# Editing a nanobody against a DUF4440 domain-containing protein

The target was a DUF4440 domain-containing protein from Actinomycetes.

Target sequence: MSDSDLQEIRDVVARIEHAQHGELVEEFVSLFRADAVWTTGHGKRLYGRDAIAEFTAGVLPGSTAEGTATYEVDRVLFLRPDVAAVTVRQQYRSRSGAETAAGAPMYVMTKEDGRWLLAANQNTIVVGSA

Starting nanobody, numbered sequentially along the chain: QVQLVESGGGLVQPGGSLRLSCAASGFTFSDYAMAWFRQAPGKEREGVSWLSSDGSVATYVDSVKDRFTISRHNANNTVYLQMNMLKPEDTAIYYCAAGPSLLAIGFNGVPDYWGQGTQVTVSS

Folding the sequences together gives this model.
């Protein structure tokens, strides 16, 4: 792996946060491979970028009215030079800044034509978070 | 202790209507976004509709738009789902859910609390 790869992976996670905060449907969807899988925190699976796009277009607009979430890369495990498992600390906050819930998603990312893309996203709630 | 208790399910003919209610206790209801999810036999649980804590923002999946209406009455700690023009495809157990924001319960799909569910069956 290289320092460039680590920075690009961090940049993808930052773009997830940015797209979420701005409710930027096309920006969010563009981070995924065509064959990506997104599993929501309650176990719904969205197979492929088209399904992810339909869900995002229907649900993301308006979703930040009461608060947002921040995303911080926890660790990056390179399974191969072009395949990474990425753990993320996710913190939900109200509009006033109060911490409301936490998540611990795992992302699998692959480098495709020189760019890191999301291949699988697994949302996970942290039980008992204050 | 947090409780979400759904009611109003039942058997209805295609084209009919039902109104689901979810009575909430054990938390400050007006601080929570509320949602309805459903799970049909053999299928994954899926979100149906989401409503902000003050009721000002409502979101629906495409398959129920213009047929279902989510609303809430914060003084009574109750969220509702009015279901019109029901189809056999709407047959499912419907669950009430609560979370700290629309982002949490809707987009990321991570509600804090779930109800026990109420059965809706649409058949001729």
């Amino acid at each position: 792996m290289s320092d460039s790869d680590l920075q690009e992976i961090r940049d993808v996670v930052a773009r997830i946060e940015h797209a979420q905060h701005g409710e930027l449907v096309e920006e969010f969807v563009s981070l995924f491979r065509a064959d990506a899988v997104w599993t929501t925190g309650h176990g719904k699976r969205l197979y492929g970028r088209d399904a992810i796009a339909e869900f995002t277009a229907g649900v993301l607009p308006g979703s930040t009215a009461e608060g947002t979430a921040t995303y911080e890369v926890d660790r990056v495990l390179f399974l191969r030079p072009d395949v990474a498992a990425v753990t993320v600390r996710q913190q939900y906050r109200s509009r006033s800044g109060a911490e409301t819930a936490a998540g611990a998603p795992m992302y699998v990312m692959t480098k495709e034509d020189g760019r890191w893309l999301l291949a699988a996203n697994q949302n996970t709630i942290v039980v008992g978070s204050a | 202790q947090v409780q979400l208790v759904e009611s109003g399910g039942g058997l209805v003919q295609p084209g009919g209507s039902l109104r689901l209610s979810c009575a909430a206790s054990g938390f400050t209801f007006s601080d929570y976004a509320m949602a309805w999810f459903r799970q049909a036999p053999g299928k994954e649980r899926e979100g149906v509709s989401w409503l902000s804590s003050d009721g000002s923002v409502a979101t629906y999946v495409d398959s129920v738009k213009d047929r279902f209406t989510i609303s809430r009455h914060n003084a009574n700690n109750t969220v509702y789902l009015q279901m019109n023009m029901l189809k056999p495809e709407d047959t499912a157990i419907y669950y009430c859910a609560a979370g700290p924001s629309l982002l949490a319960i809707g987009f990321n799909g991570v509600p804090d609390y779930w109800g026990q569910g109420t059965q809706v069956t649409v058949s001729s």

All structures and outcomes here were computed, and none was measured.

## Round 1: V57F

The edit V57F, in the binder's CDR2, made the modelled interaction weaker. Valine had rested against target G62, and phenylalanine reached target P61 as well. However, binder E44 lost its salt bridge to target R45, and binder D54 came close to the similarly charged target E66. Those costs may have outweighed the extra packing. The starting design remained the baseline.

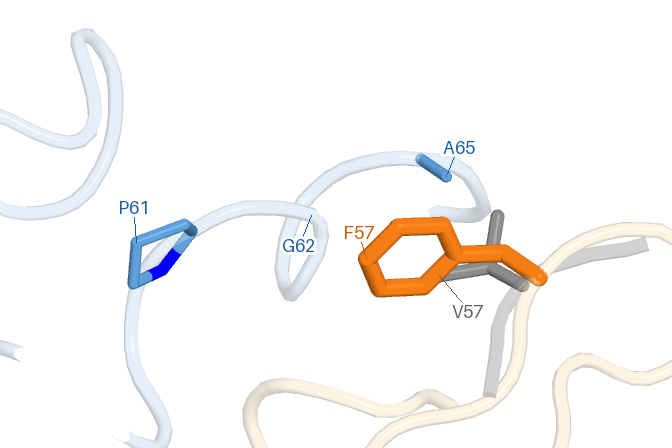
V57F beside target P61, G62 and A65, with the old side chain gray, the new one orange and target residues blue. Dashes in these pictures mark polar contacts in a single prediction; the text goes by what most predictions agree on, which may be fewer bonds.

## Round 2: V110F

Predicted affinity increased with V110F in CDR3. Phenylalanine met the same target residues as valine, G41, Y92 and I125, so the larger ring perhaps filled that space more fully. The gain came although binder E44 lost its salt bridge to target R45 and binder F107 lost contact with target F55 and T56. V110F joined the baseline.

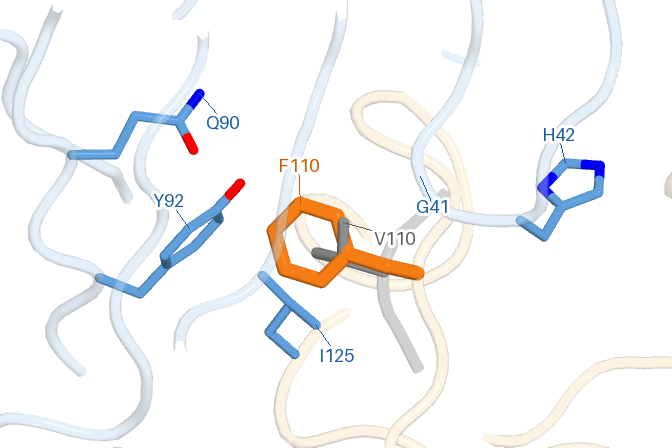
V110F among target G41, H42, Q90, Y92 and I125.

## Round 3: P111K

P111K, also in CDR3, was predicted to be very harmful. The proline had made no steady contact with the target, yet the lysine variant could not be placed reliably. Proline restricts the backbone, so it may have helped hold the loop in shape. The edit was dropped.

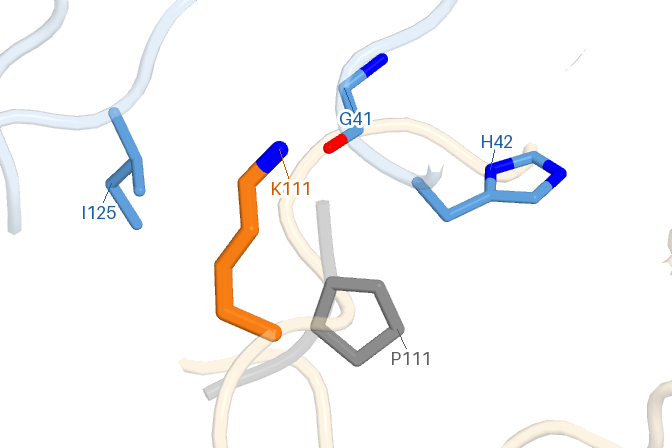
P111K laid onto the earlier pose, near target G41, H42 and I125.

## Round 4: S53K and G106Y

Together, S53K in CDR2 and G106Y in CDR3 were strongly disfavored by the calculation. Binder S53 had hydrogen-bonded to target E66, while G106 had only grazed target F55 and V59. No dependable binding arrangement emerged for the variant. Tyrosine might have crowded the loop, but the effects of the edits could not be separated, and neither was kept.

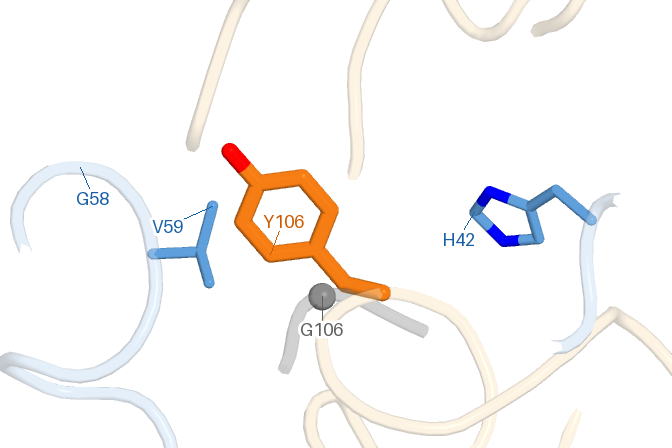
G106Y near target H42, G58 and V59.

## Round 5: S53R and P100R

Combining S53R in CDR2 with P100R in CDR3 made the modelled interaction stronger. R53 kept the backbone hydrogen bond to target E66 and replaced serine's side-chain bond with packing and a salt bridge, as suits a long, positive side chain facing an acid. R100 preserved proline's contact with target T100 and added a hydrogen bond to the backbone of target E99. Binder F107 also regained target T56. Both edits entered the baseline, though neither could be credited alone.

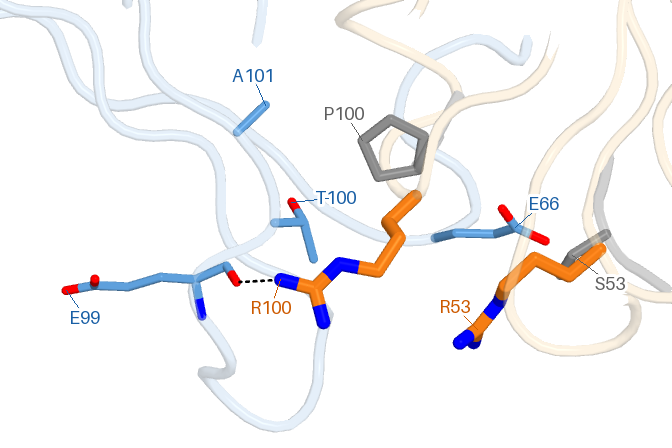
S53R and P100R with target E66, E99, T100 and A101.

## Round 6: S52Y

Predicted affinity decreased sharply with S52Y in CDR2. The small serine had sat against target E66, whereas tyrosine left the binder's placement uncertain. A bulky ring may not have fitted there. The baseline kept serine.

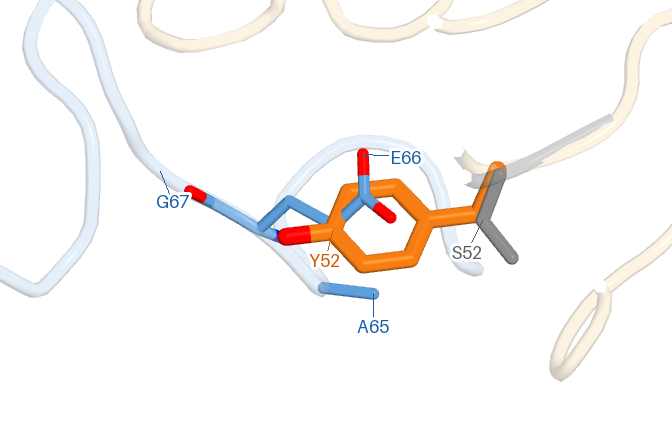
S52Y laid onto the earlier pose, beside target A65, E66 and G67.

## Round 7: S52F

At the same position, S52F was predicted to be highly deleterious. Phenylalanine lay against target A65 instead of E66. Packing was also lost between binder R53 and target E66, binder E46 and target K44, and binder L103 and target A69. With both aromatic replacements faring badly, size seemed a likelier problem than loss of the hydroxyl. Serine stayed again.

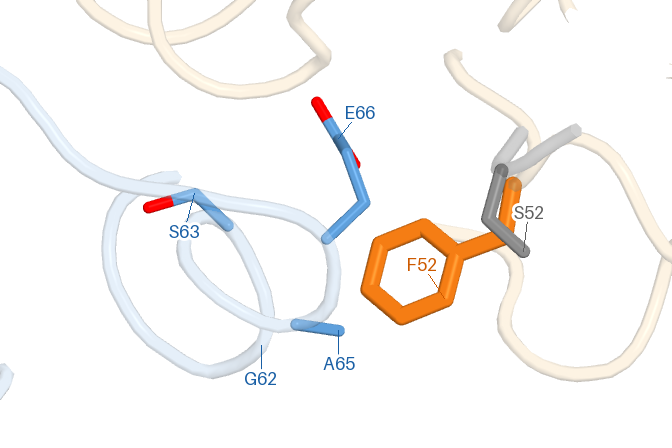
S52F beside target G62, S63, A65 and E66.

## Round 8: L102V

The modelled interaction became much weaker with L102V in CDR3. Valine retained leucine's contact with target S63, and its backbone formed a hydrogen bond to target E66, so the contacts did not explain the decline. The baseline was unchanged.

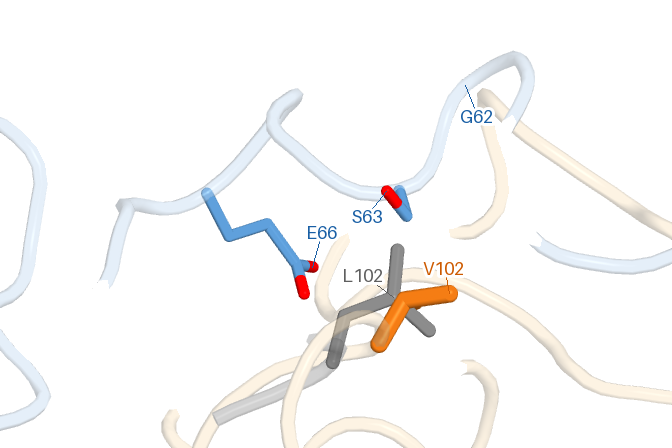
L102V next to target G62, S63 and E66.

## Round 9: A33Y

The calculation strongly disfavored A33Y in CDR1. Alanine had only brushed target E66, and the tyrosine variant gave no trustworthy model of the complex. The ring may have disturbed the packing of neighboring binder loops. The edit was discarded.

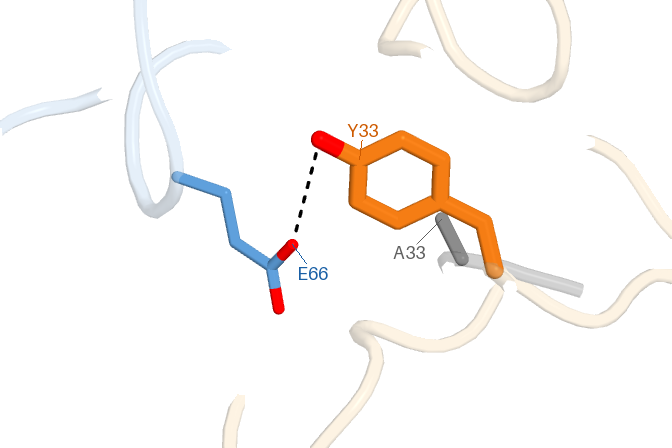
A33Y near target E66.

## Round 10: L103S

L103S in CDR3 brought a large decrease in predicted affinity. Leucine had nestled among target Q20, S63, T68, A69 and Y92, with its backbone hydrogen-bonded to that of S63. The serine variant could not be positioned with confidence, probably because a short polar side chain left that space unfilled. Leucine was retained.

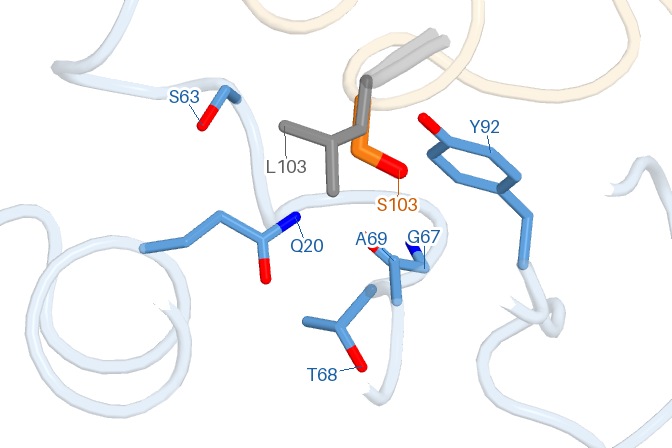
L103S among target Q20, S63, G67, T68, A69 and Y92.

## Round 11: S101Y

The CDR3 edit S101Y was predicted to be very harmful. Tyrosine kept serine's contact with target Y92 and added a hydrogen bond to target T100, but the binder shifted on the target. Binder E44 and R100 lost their packing against target K44 and T100, respectively, and binder R45 lost its backbone hydrogen bond to target H42. Accommodating the ring apparently cost more than the new bond returned, and the baseline stood.

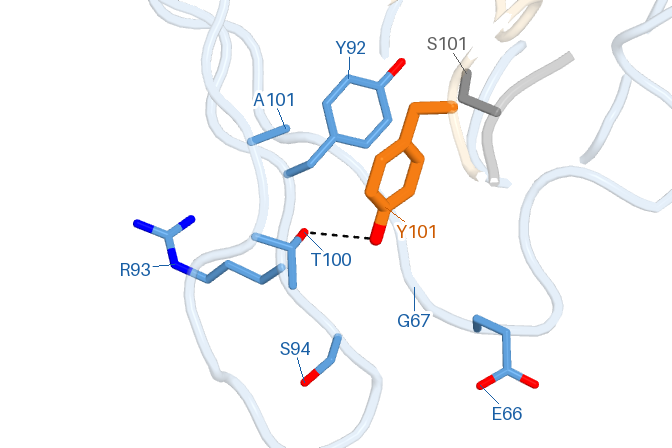
S101Y near target Y92, T100 and their neighbors, with the old binder laid onto the new pose.

## Round 12: G109H

With G109H in CDR3, the modelled interaction grew far weaker. Glycine had hydrogen-bonded through its backbone to target H42, while the histidine variant had no well-defined placement. That close backbone approach may have depended on glycine's small size or flexibility. The edit was not carried forward.

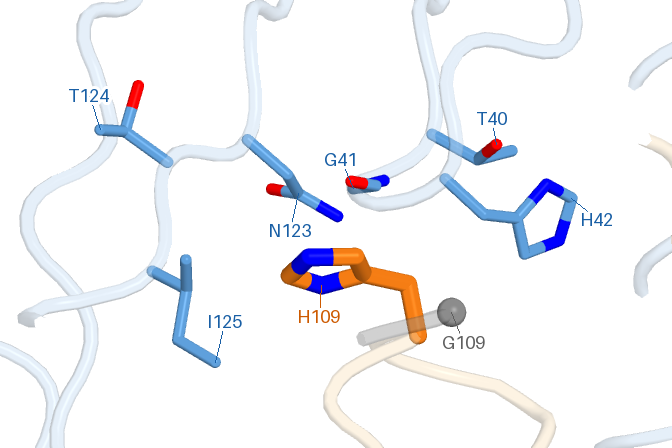
G109H near target G41, H42, N123 and I125.

## Round 13: L102N

L102N in CDR3 was heavily disfavored by the calculation. Leucine had leaned against target S63, but with asparagine the complex was too uncertain to interpret. Since nonpolar valine had also fared badly, leucine's particular shape may have mattered as well as its hydrophobicity. The baseline kept L102.

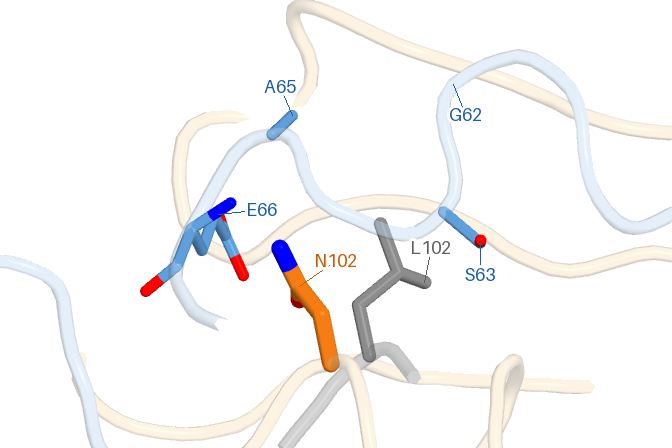
L102N laid onto the earlier pose, beside target G62, S63, A65 and E66.

## Round 14: A33G

In CDR1, A33G was predicted to be strongly deleterious. Despite alanine's marginal contact with target E66, removing its methyl group left no reliable pose. Larger and smaller residues had both done poorly, suggesting that alanine supported the binder's own structure without crowding it. It stayed in place.

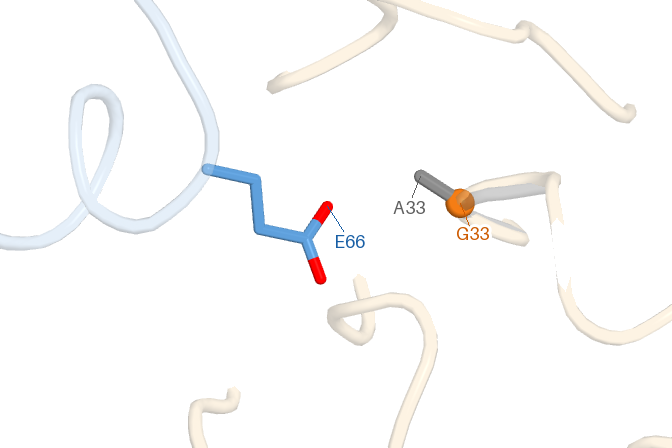
A33G laid onto the earlier pose, near target E66.

## Round 15: F107M

F107M in CDR3 was predicted to be beneficial. Phenylalanine had touched target Q20, F28, W38, F55, T56, V59 and L60, of which methionine kept only F28, V59 and L60. Binder L103 exchanged target A69 for T64, and binder N108 lost its packing against target Y92 and its backbone hydrogen bond to target N123. The contacts alone did not explain the gain, though flexible methionine may have fitted the hydrophobic patch with less strain. The edit joined the baseline.

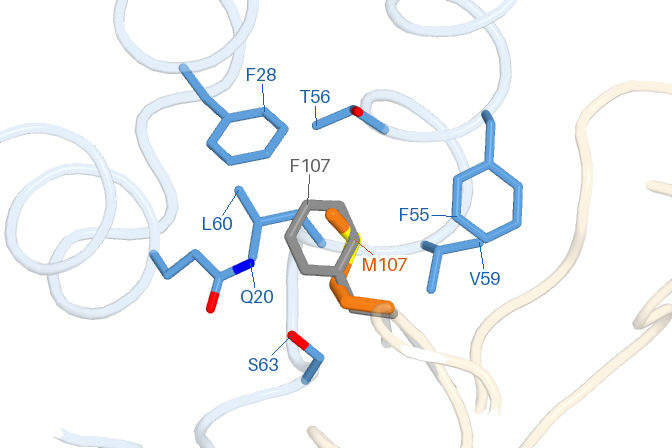
F107M among target Q20, F28, F55, T56, V59, L60 and S63.

## The design with S53R, P100R, F107M and V110F

The best design carried these edits together. Its predicted affinity was far higher than that of the starting nanobody, and its interface was modelled with confidence.

Final sequence: QVQLVESGGGLVQPGGSLRLSCAASGFTFSDYAMAWFRQAPGKEREGVSWLSRDGSVATYVDSVKDRFTISRHNANNTVYLQMNMLKPEDTAIYYCAAGRSLLAIGMNGFPDYWGQGTQVTVSS

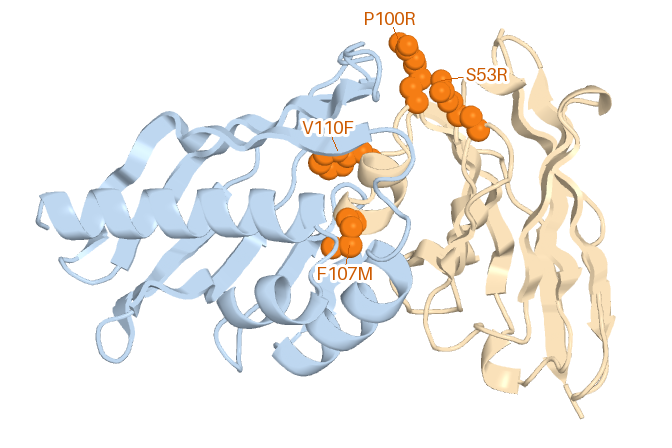
The whole final complex, with the target pale blue, the binder pale orange and the side chains that differ from the start as orange spheres.

## What the predictions favored against this target

The predictions favored a CDR3 presenting sizeable hydrophobic side chains: leucine at 103 against target S63, T64, T68 and Y92, methionine at 107 against target F28, V59 and L60, and phenylalanine at 110 against target G41 and I125. Binder N108 and G109 added backbone hydrogen bonds to target G41 and H42.

Around this core, arginines at binder positions 53 and 100 were favored as a pair, facing target E66 and T100. The unedited framework also took part, with binder F37 and W114 against target H42 and binder E44 forming a salt bridge with target R45.

The calculations argued for keeping binder A33, L102, L103, G109 and P111, even though A33 and P111 had little or no target contact. They also argued against aromatic rings at binder S52 and S101, where new local contacts came with losses elsewhere in the interface.